Designing a minibinder for a bacterial NUDIX domain protein

How can a small protein cover a greasy stretch of helix while also suiting the charged groups around it? That is the problem posed by this site on a bacterial NUDIX domain-containing protein. The structures and outcomes here are computed, so every change in binding is a prediction rather than a measurement.

Target sequence: MRSKIHQAITAISPLDKAEQEHTRFALDWIESGSEIFRMAKPSTPETHLVSYFVIASPDMSQILLVDHKKTELWLPPGGHVDPGEDPHETVRREAKEELGIEAEFFFDKPLLLTVTQTVGNVAKHTDVSLWYLLKCDPSLSFDYDINEFNQIRWFSIDEIPFEKSDPHMKRFLQKMSHEKNLMVDSIIEAVKWI

Starting binder, 82 residues: LSRKPKYPATPEDDRLFDRIERSFDELFERLLKKHGGAKREEVKKFQEEADEIFDDFLDGEIDIIQLMKKTMRLARRLKKFR

In silico complex, binder last:
Amino acid sequence: MRSKIHQAITAISPLDKAEQEHTRFALDWIESGSEIFRMAKPSTPETHLVSYFVIASPDMSQILLVDHKKTELWLPPGGHVDPGEDPHETVRREAKEELGIEAEFFFDKPLLLTVTQTVGNVAKHTDVSLWYLLKCDPSLSFDYDINEFNQIRWFSIDEIPFEKSDPHMKRFLQKMSHEKNLMVDSIIEAVKWI
Amino acid sequence: LSRKPKYPATPEDDRLFDRIERSFDELFERLLKKHGGAKREEVKKFQEEADEIFDDFLDGEIDIIQLMKKTMRLARRLKKFR
């Protein structure tokens, strides 16, 4: 599993030096042989894997965010990666548990890796988070977890409440646009050599 | 029919579409000059498939991601054909 997660991280195309530094930290951490899965609640070991997923409309014009009870922020849904679990399967499990949906991925890889140190609670810990992009029709009704969320809402890309969301949300949107351009470049390259 | 498009295109997606369409137009121009007879007729069939995909996008029946997936599949089939 460590090798598979290492490969998933190396498949992410970093946009700038800050993202490259997060990638280097995560790869060094995995290569060190440290425990990477949360083995005990709330945060043992102090650094551990998280999977987030952003649900977008098929045309990527809207994203779904959850009004999280604990943080009072509009966040993407997600959760901790279970011991020995593929972060991709964490997304499938959490999508079913939190939203009552079967995950449909836009891409077979995560788009963004973030390294975030938490503050303000009893213990300081570090989330190494893999961010995935899922597809869902905005007309669907969701059976969301009312114990965790106040509500869920579709936001147009230009209406996202960044001040009340994850600080990496702007970067994730940049990654979405970047992935579309990479797909076009791949098509053009494939056609060029026919 | 006067239906609202299911997936209205954005200016970004129109620019991405233009790049893809131009690439395929150039390919078909090359292949039609290269081949004659039955092979040329097969190239024309691939060109008709591409034009259907492009029309579906322009009509808003498919989104930009569906366009990209369909055109990549077509490219892989064309690579095996040549």

The target helix presents nonpolar Met183, Val184, Ile187, Ile188 and Val191 alongside charged Lys180 and Asp185, with Ile194 just beyond its end. Nearby target loops carry Pro58, Asp59, Met60 and Phe106. The binder meets this surface with helices 1 and 3 and their adjoining loops. Each candidate is made from the best design so far and compared with it.

1. What does D63Y do in the loop before binder helix 3? Result: It is predicted to boost binding. Asp63 touches only the target's Pro58, whereas Tyr63 also lies against Asp59 and hydrogen bonds to Lys135. The ring probably helps by covering more surface, and it removes a negative charge near an acidic target residue. The edit is kept.

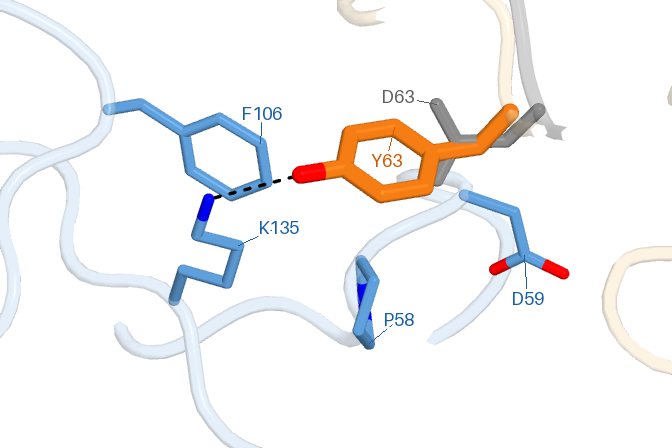
D63Y, with the old side chain in gray, the new one in orange and target Pro58, Asp59, Phe106 and Lys135 in blue. Only one of the repeated predictions is pictured each time, with dashes for its possible hydrogen bonds; the description keeps to bonds found in a majority of the models.

2. How does R19V in helix 1 fare? Result: Predicted binding is essentially unchanged. Arg19 forms a salt bridge with target Asp185, hydrogen bonds to Asn181 and rests on Val184 and Ile188. Valine retains only the Ile188 contact, which suggests that these polar links add little net benefit, perhaps because water competes for them. Arg19 stays.

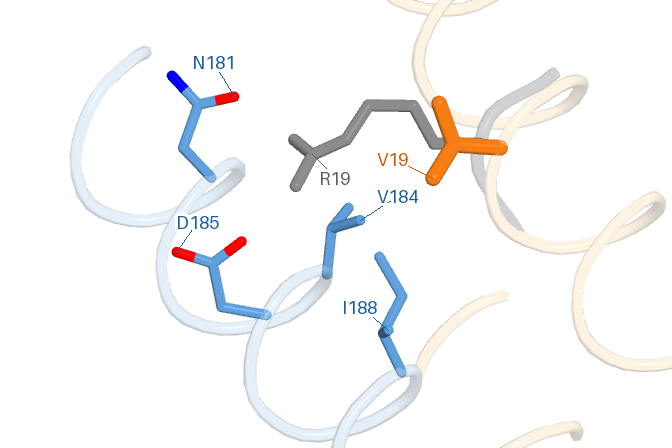
R19V beside target Asn181, Val184, Asp185 and Ile188.

3. What follows from combining D13W, R19H and F24Y in helix 1 with I65W in helix 3? Result: This candidate is expected to be a much weaker binder. Salt bridges to target Lys180 and Asp185 disappear, leaving Trp13 against Asp59 and His19 against Ile188. Tyr24 still meets target Val191, while Trp65 trades Met183 for Phe107 and Lys180. Lost charge pairing and added bulk may both matter, but no single edit can be blamed. None is kept.

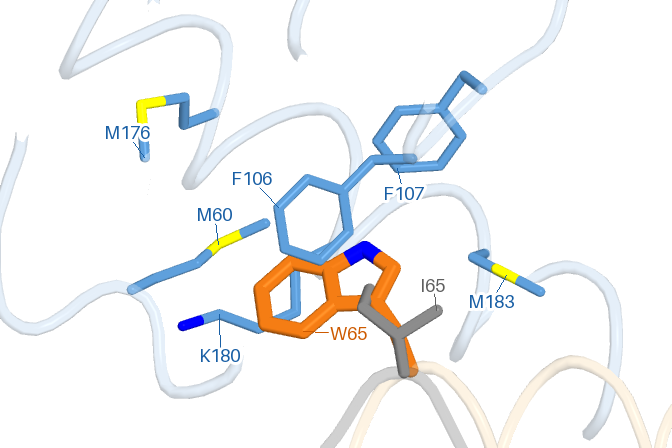
I65W among target Met60, Phe106, Phe107, Lys180 and Met183.

4. What happens with Y63M in the loop before helix 3? Result: The edit is predicted to diminish binding. Methionine still touches target Pro58 and Asp59 but loses the hydrogen bond to Lys135, and binder Tyr7 parts from Asp59. Nonpolar contact alone seems a poor substitute for a rigid ring tipped with a hydroxyl. Tyr63 stays.

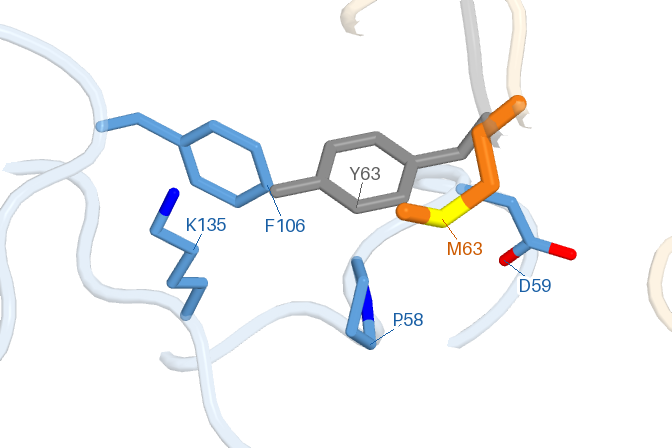
Y63M near target Pro58, Asp59, Phe106 and Lys135.

5. How do P8K in the opening loop and K69R in helix 3 affect the design? Result: Together they are predicted to boost binding. Pro8 only grazes target Asp59, but Lys8 makes a backbone hydrogen bond to it, plausibly using the amide hydrogen that proline lacks. Lys69 has no steady partner, whereas Arg69 hydrogen bonds to the backbone of target Phe106. Either bond could account for the gain, and both edits carry forward.

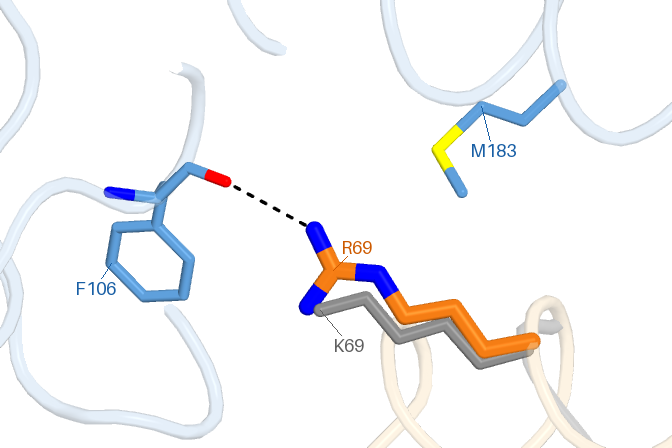
K69R with target Phe106 and Met183.

6. What comes of I20F and F24M in helix 1? Result: A much weaker binder is expected. Ile20 spans target Val184 and Ile187, while Phe20 meets only Ile187. Met24 preserves the contact with target Val191. Elsewhere, binder Arg19 loses its bond to Asn181 and binder Met72 leaves Ser186. A ring at position 20 may disturb how the helices sit together, though that edit is not tested alone. Both are dropped.

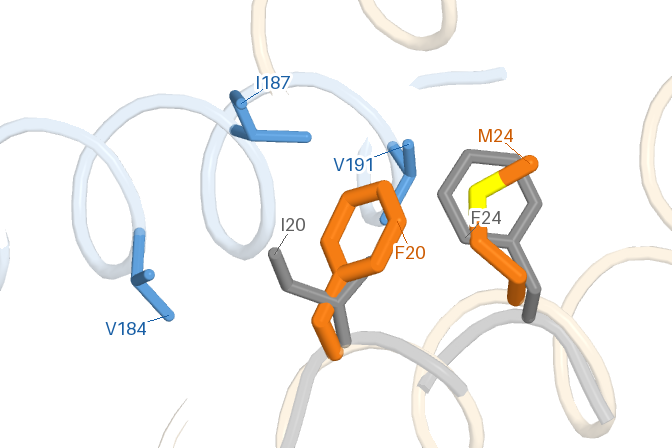
I20F and F24M facing target Val184, Ile187 and Val191.

7. What does F24L do by itself? Result: Binding is predicted to hold steady. Leucine covers target Val191 as phenylalanine does, and binder Thr71 gains contact with Ile187. This position appears not to need an aromatic ring. With no clear gain, Phe24 stays.

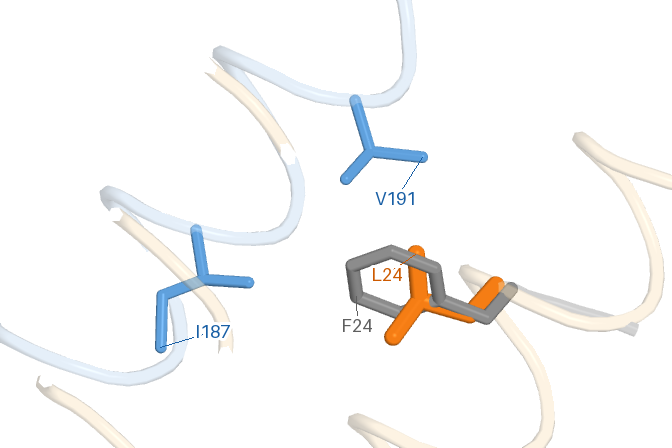
F24L next to target Ile187 and Val191.

8. How does the design respond to R19F? Result: The edit is predicted to diminish binding sharply. Of arginine's target partners, Phe19 keeps only Ile188. Binder Glu12 also loses its links to target Ser177 and Lys180, and binder Leu16 leaves Lys180. Since valine gives up the same arginine contacts harmlessly, the likelier cause is that the ring shifts the binder and loosens the start of helix 1. Arg19 is retained.

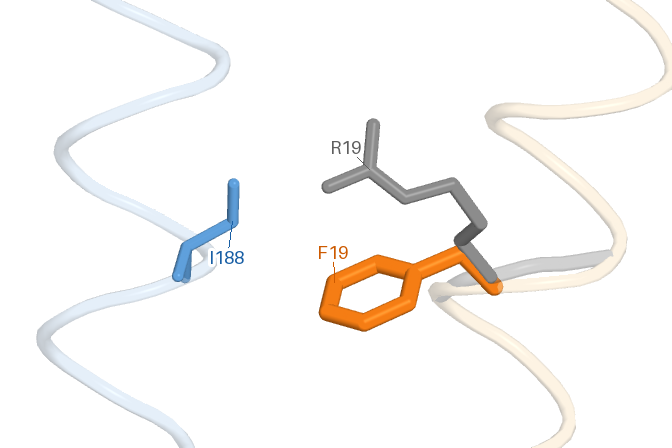
R19F near target Ile188, with the old binder laid onto the new pose.

9. What is the effect of I20V in helix 1, I64F and L78I in helix 3, and R82Q at the tail? Result: This candidate is expected to be a stronger binder. Ile64 merely brushes target Lys180, whereas Phe64 settles against Lys180 and Val184. Val20 keeps target Val184 but releases Ile187, and Ile78 maintains contact with Ile194. Gln82 loses arginine's hydrogen bond to the target's Trp193 backbone and scarcely reaches Ile194. The new ring may outweigh these losses, but its share cannot be separated. All four edits carry forward.

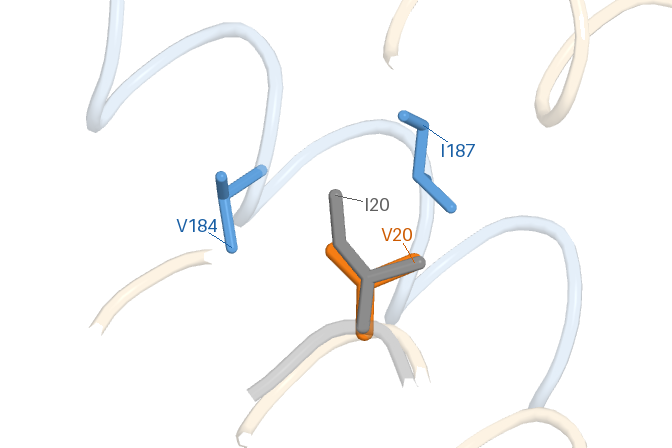
I20V opposite target Val184 and Ile187.

10. What happens when Y7N and K8E in the opening loop join L16V and K79R in the helices? Result: The set is predicted to diminish binding greatly. Asn7 largely gives up tyrosine's hold on target Pro58 and Asp59. Glu8 loses the backbone bond to Asp59 and may repel its negative charge. The shorter Val16 no longer reaches target Lys180, which also loses its salt bridge to binder Glu12, and Arg79 only skims target Ile194. The binder's front end seems to loosen. The set is discarded.

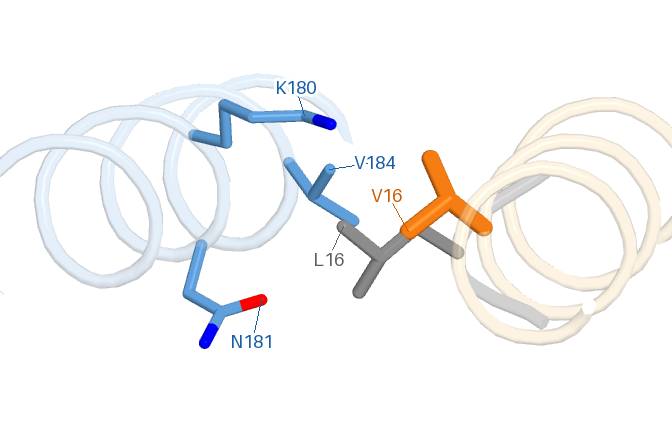
L16V beside target Lys180, Asn181 and Val184.

11. What do A38P and K45R in helix 2 contribute? Result: No appreciable change in binding is predicted. Neither position has a lasting target contact before or after, which probably explains the indifference. Neither edit is kept.

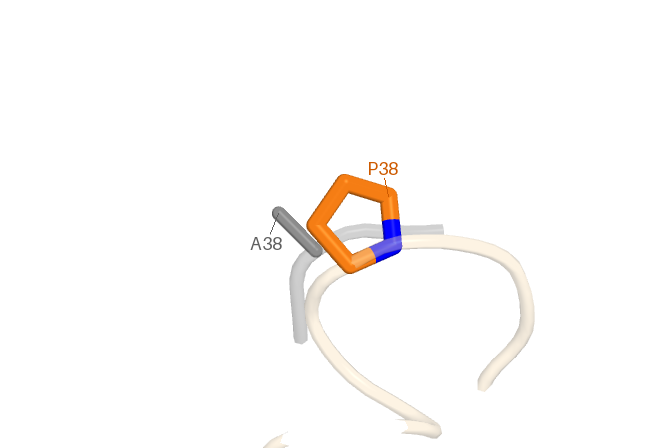
A38P, with no target residue close enough to be drawn.

12. How does S23A in helix 1 fare? Result: The candidate is expected to bind about equally well. Serine and alanine both just graze target Ile188 and Val191, so the hydroxyl appears to matter little. Ser23 stays.

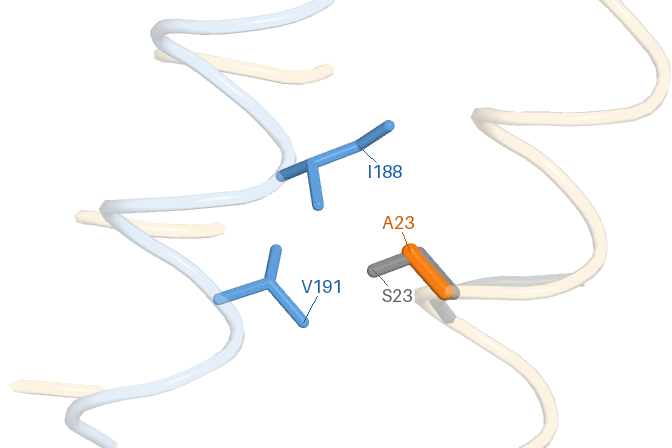
S23A near target Ile188 and Val191.

13. What comes of the loop edit E61M with K79R in helix 3? Result: Predicted binding stays level. Position 61 has no steady target partner in either form. Arg79 leans on target Ile194 as lysine does, presumably through the hydrocarbon stem that both possess. Neither edit carries forward.

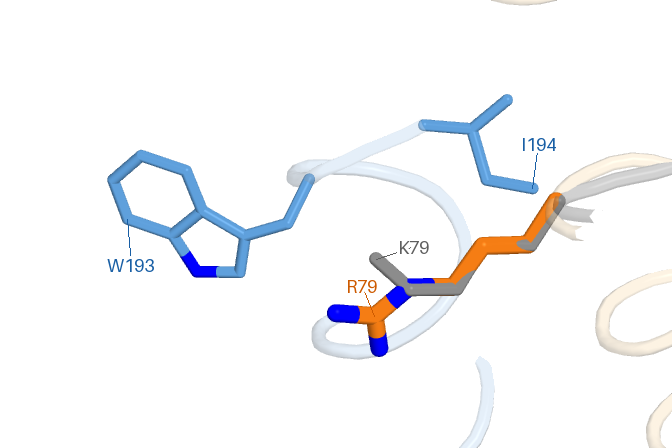
K79R with target Trp193 and Ile194.

14. What if K79R is paired with F17M in helix 1? Result: Little difference in binding is expected. Neither Phe17 nor Met17 engages the target steadily, and Arg79 keeps the contact with target Ile194. Binder Glu12 loses its salt bridge to Lys180, suggesting that this link alone is dispensable. The pair is set aside.

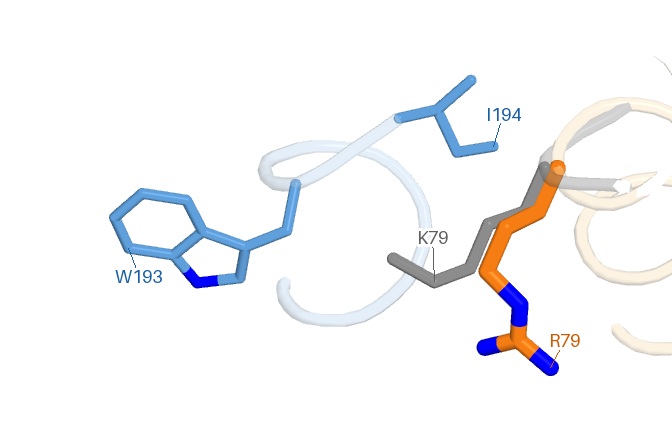
K79R alongside target Trp193 and Ile194.

15. How does L16M in helix 1 work with I65W, M68Y and T71I in helix 3? Result: The combination is expected to give a far weaker binder. Trp65 exchanges target Met60 for Phe107, and Tyr68 exchanges Val184 for a hydrogen bond to Ser186. Met16 adds target Asn181, and Ile71 sits closer on Ile187. However, binder Arg69, Met72 and Lys79 lose Phe106, Ser186 and Ile194, respectively. The large rings may displace helix 3 despite the new contacts. Nothing is kept.

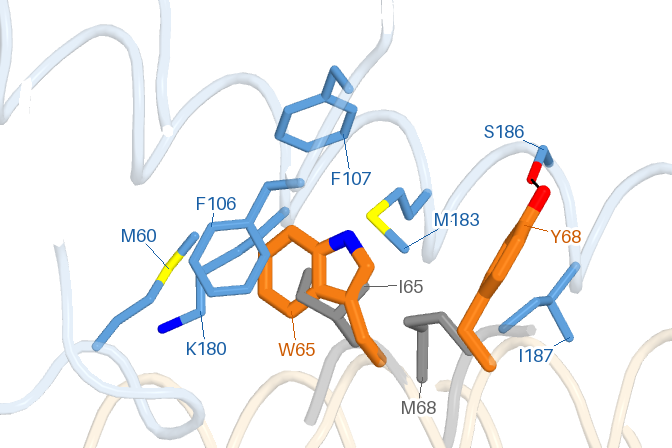
I65W and M68Y among target Met60, Phe106, Phe107, Met183, Ser186 and Ile187.

16. What do L16I, Y63Q, M68W and M72L do together? Result: They are predicted to diminish binding markedly. Ile16 keeps leucine's partners, but Gln63 loses target Lys135, and binder Tyr7 and Lys8 detach from the target loop carrying Asp59. In helix 3, Trp68 leaves target Val184 while hydrogen bonding to Ser186 and the Met183 backbone. Leu72 keeps target Ile187 but loses Ser186 and Ala190. The new hydrogen bonds apparently cannot repay the lost fit, and the edits are dropped.

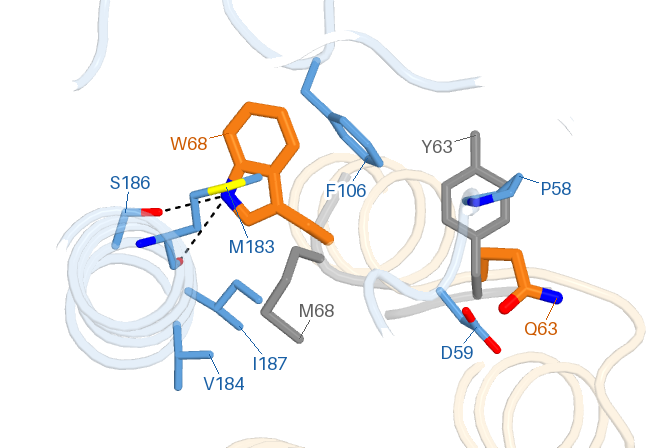
M68W and Y63Q with target Pro58, Asp59, Met183, Val184, Ser186 and Ile187.

17. What follows from S23D and F24A in helix 1 with M68L and M72W in helix 3? Result: This candidate is expected to be a much weaker binder. It cannot be placed reliably on the target, so its contacts are unknown. Shrinking Phe24 may uncover target Val191, and replacing both flexible methionines may spoil the fit around target Ile187. The best design so far stands.

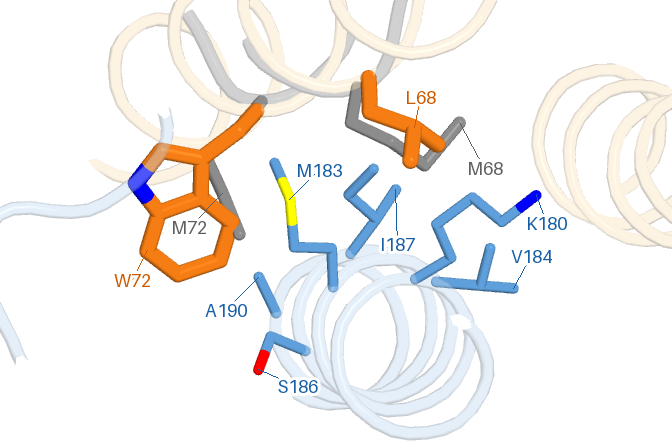
M68L and M72W with target Met183, Val184, Ser186, Ile187 and Ala190.

18. How do T10E in the opening loop, R19Y in helix 1, and I65V and I78H in helix 3 fare? Result: They are predicted to diminish binding severely. The modelled complex is too uncertain for contacts to explain why. Possible causes include another ring at position 19, a shorter side chain facing target Met60 and Phe106, and a more polar one facing Ile194. None is retained.

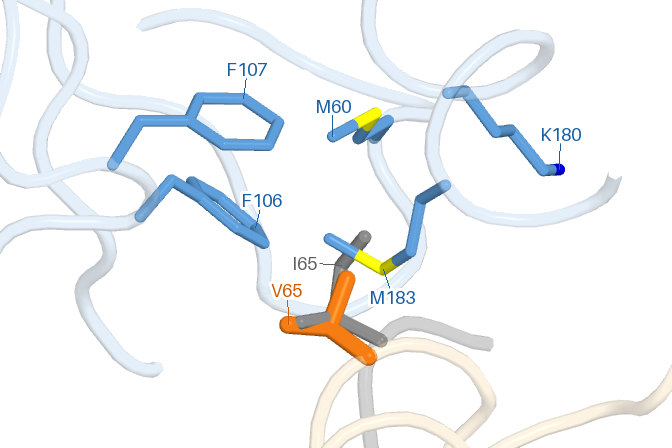
I65V with target Met60, Phe106, Phe107, Lys180 and Met183.

The best design overall is candidate 9, which carries P8K, I20V, D63Y, I64F, K69R, L78I and R82Q. It is expected to be a much stronger binder than the starting design, and its interface is predicted with confidence.

Final sequence: LSRKPKYKATPEDDRLFDRVERSFDELFERLLKKHGGAKREEVKKFQEEADEIFDDFLDGEIYFIQLMRKTMRLARRIKKFQ

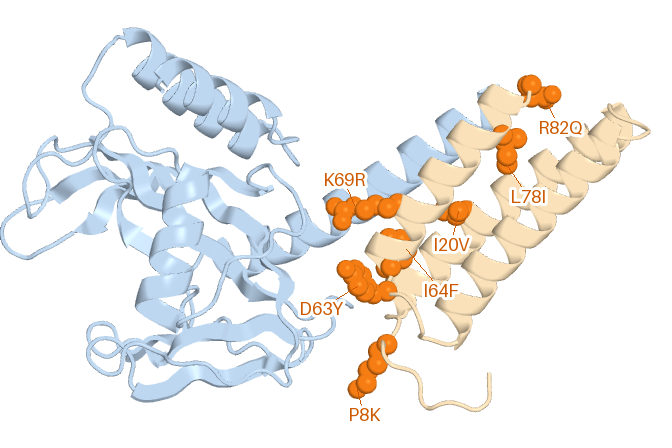
The final complex, with the target in pale blue, the binder in pale orange and side chains that differ from the start as orange spheres.

The predictions favor a closely fitted nonpolar face along the target helix. Binder Leu16, Val20, Phe64, Ile65, Met68 and Met72 cover the stretch from target Lys180 to Ala190, while Phe24, Leu27 and Ile78 cover Val191 and Ile194. Moderately sized side chains do most of this work. Leucine serves about as well as phenylalanine at 24, and a ring is accommodated at 64.

Around that face, the predictions favor tyrosine at 63 to reach target Lys135, the only gain traced to a single edit. They also favor Lys8 and Arg69 as a pair, hydrogen bonding to the target loops. Binder Tyr7 rests on target Pro58 and Asp59, and acidic Glu12 and Asp13 pair with target Lys180, while position 19 accepts arginine or valine.

The models argue against phenylalanine at 19 and methionine at 63. Less certainly, because these edits come in groups, they disfavor stripping the opening loop of its contacts or placing large rings at 20, 65, 68 and 72.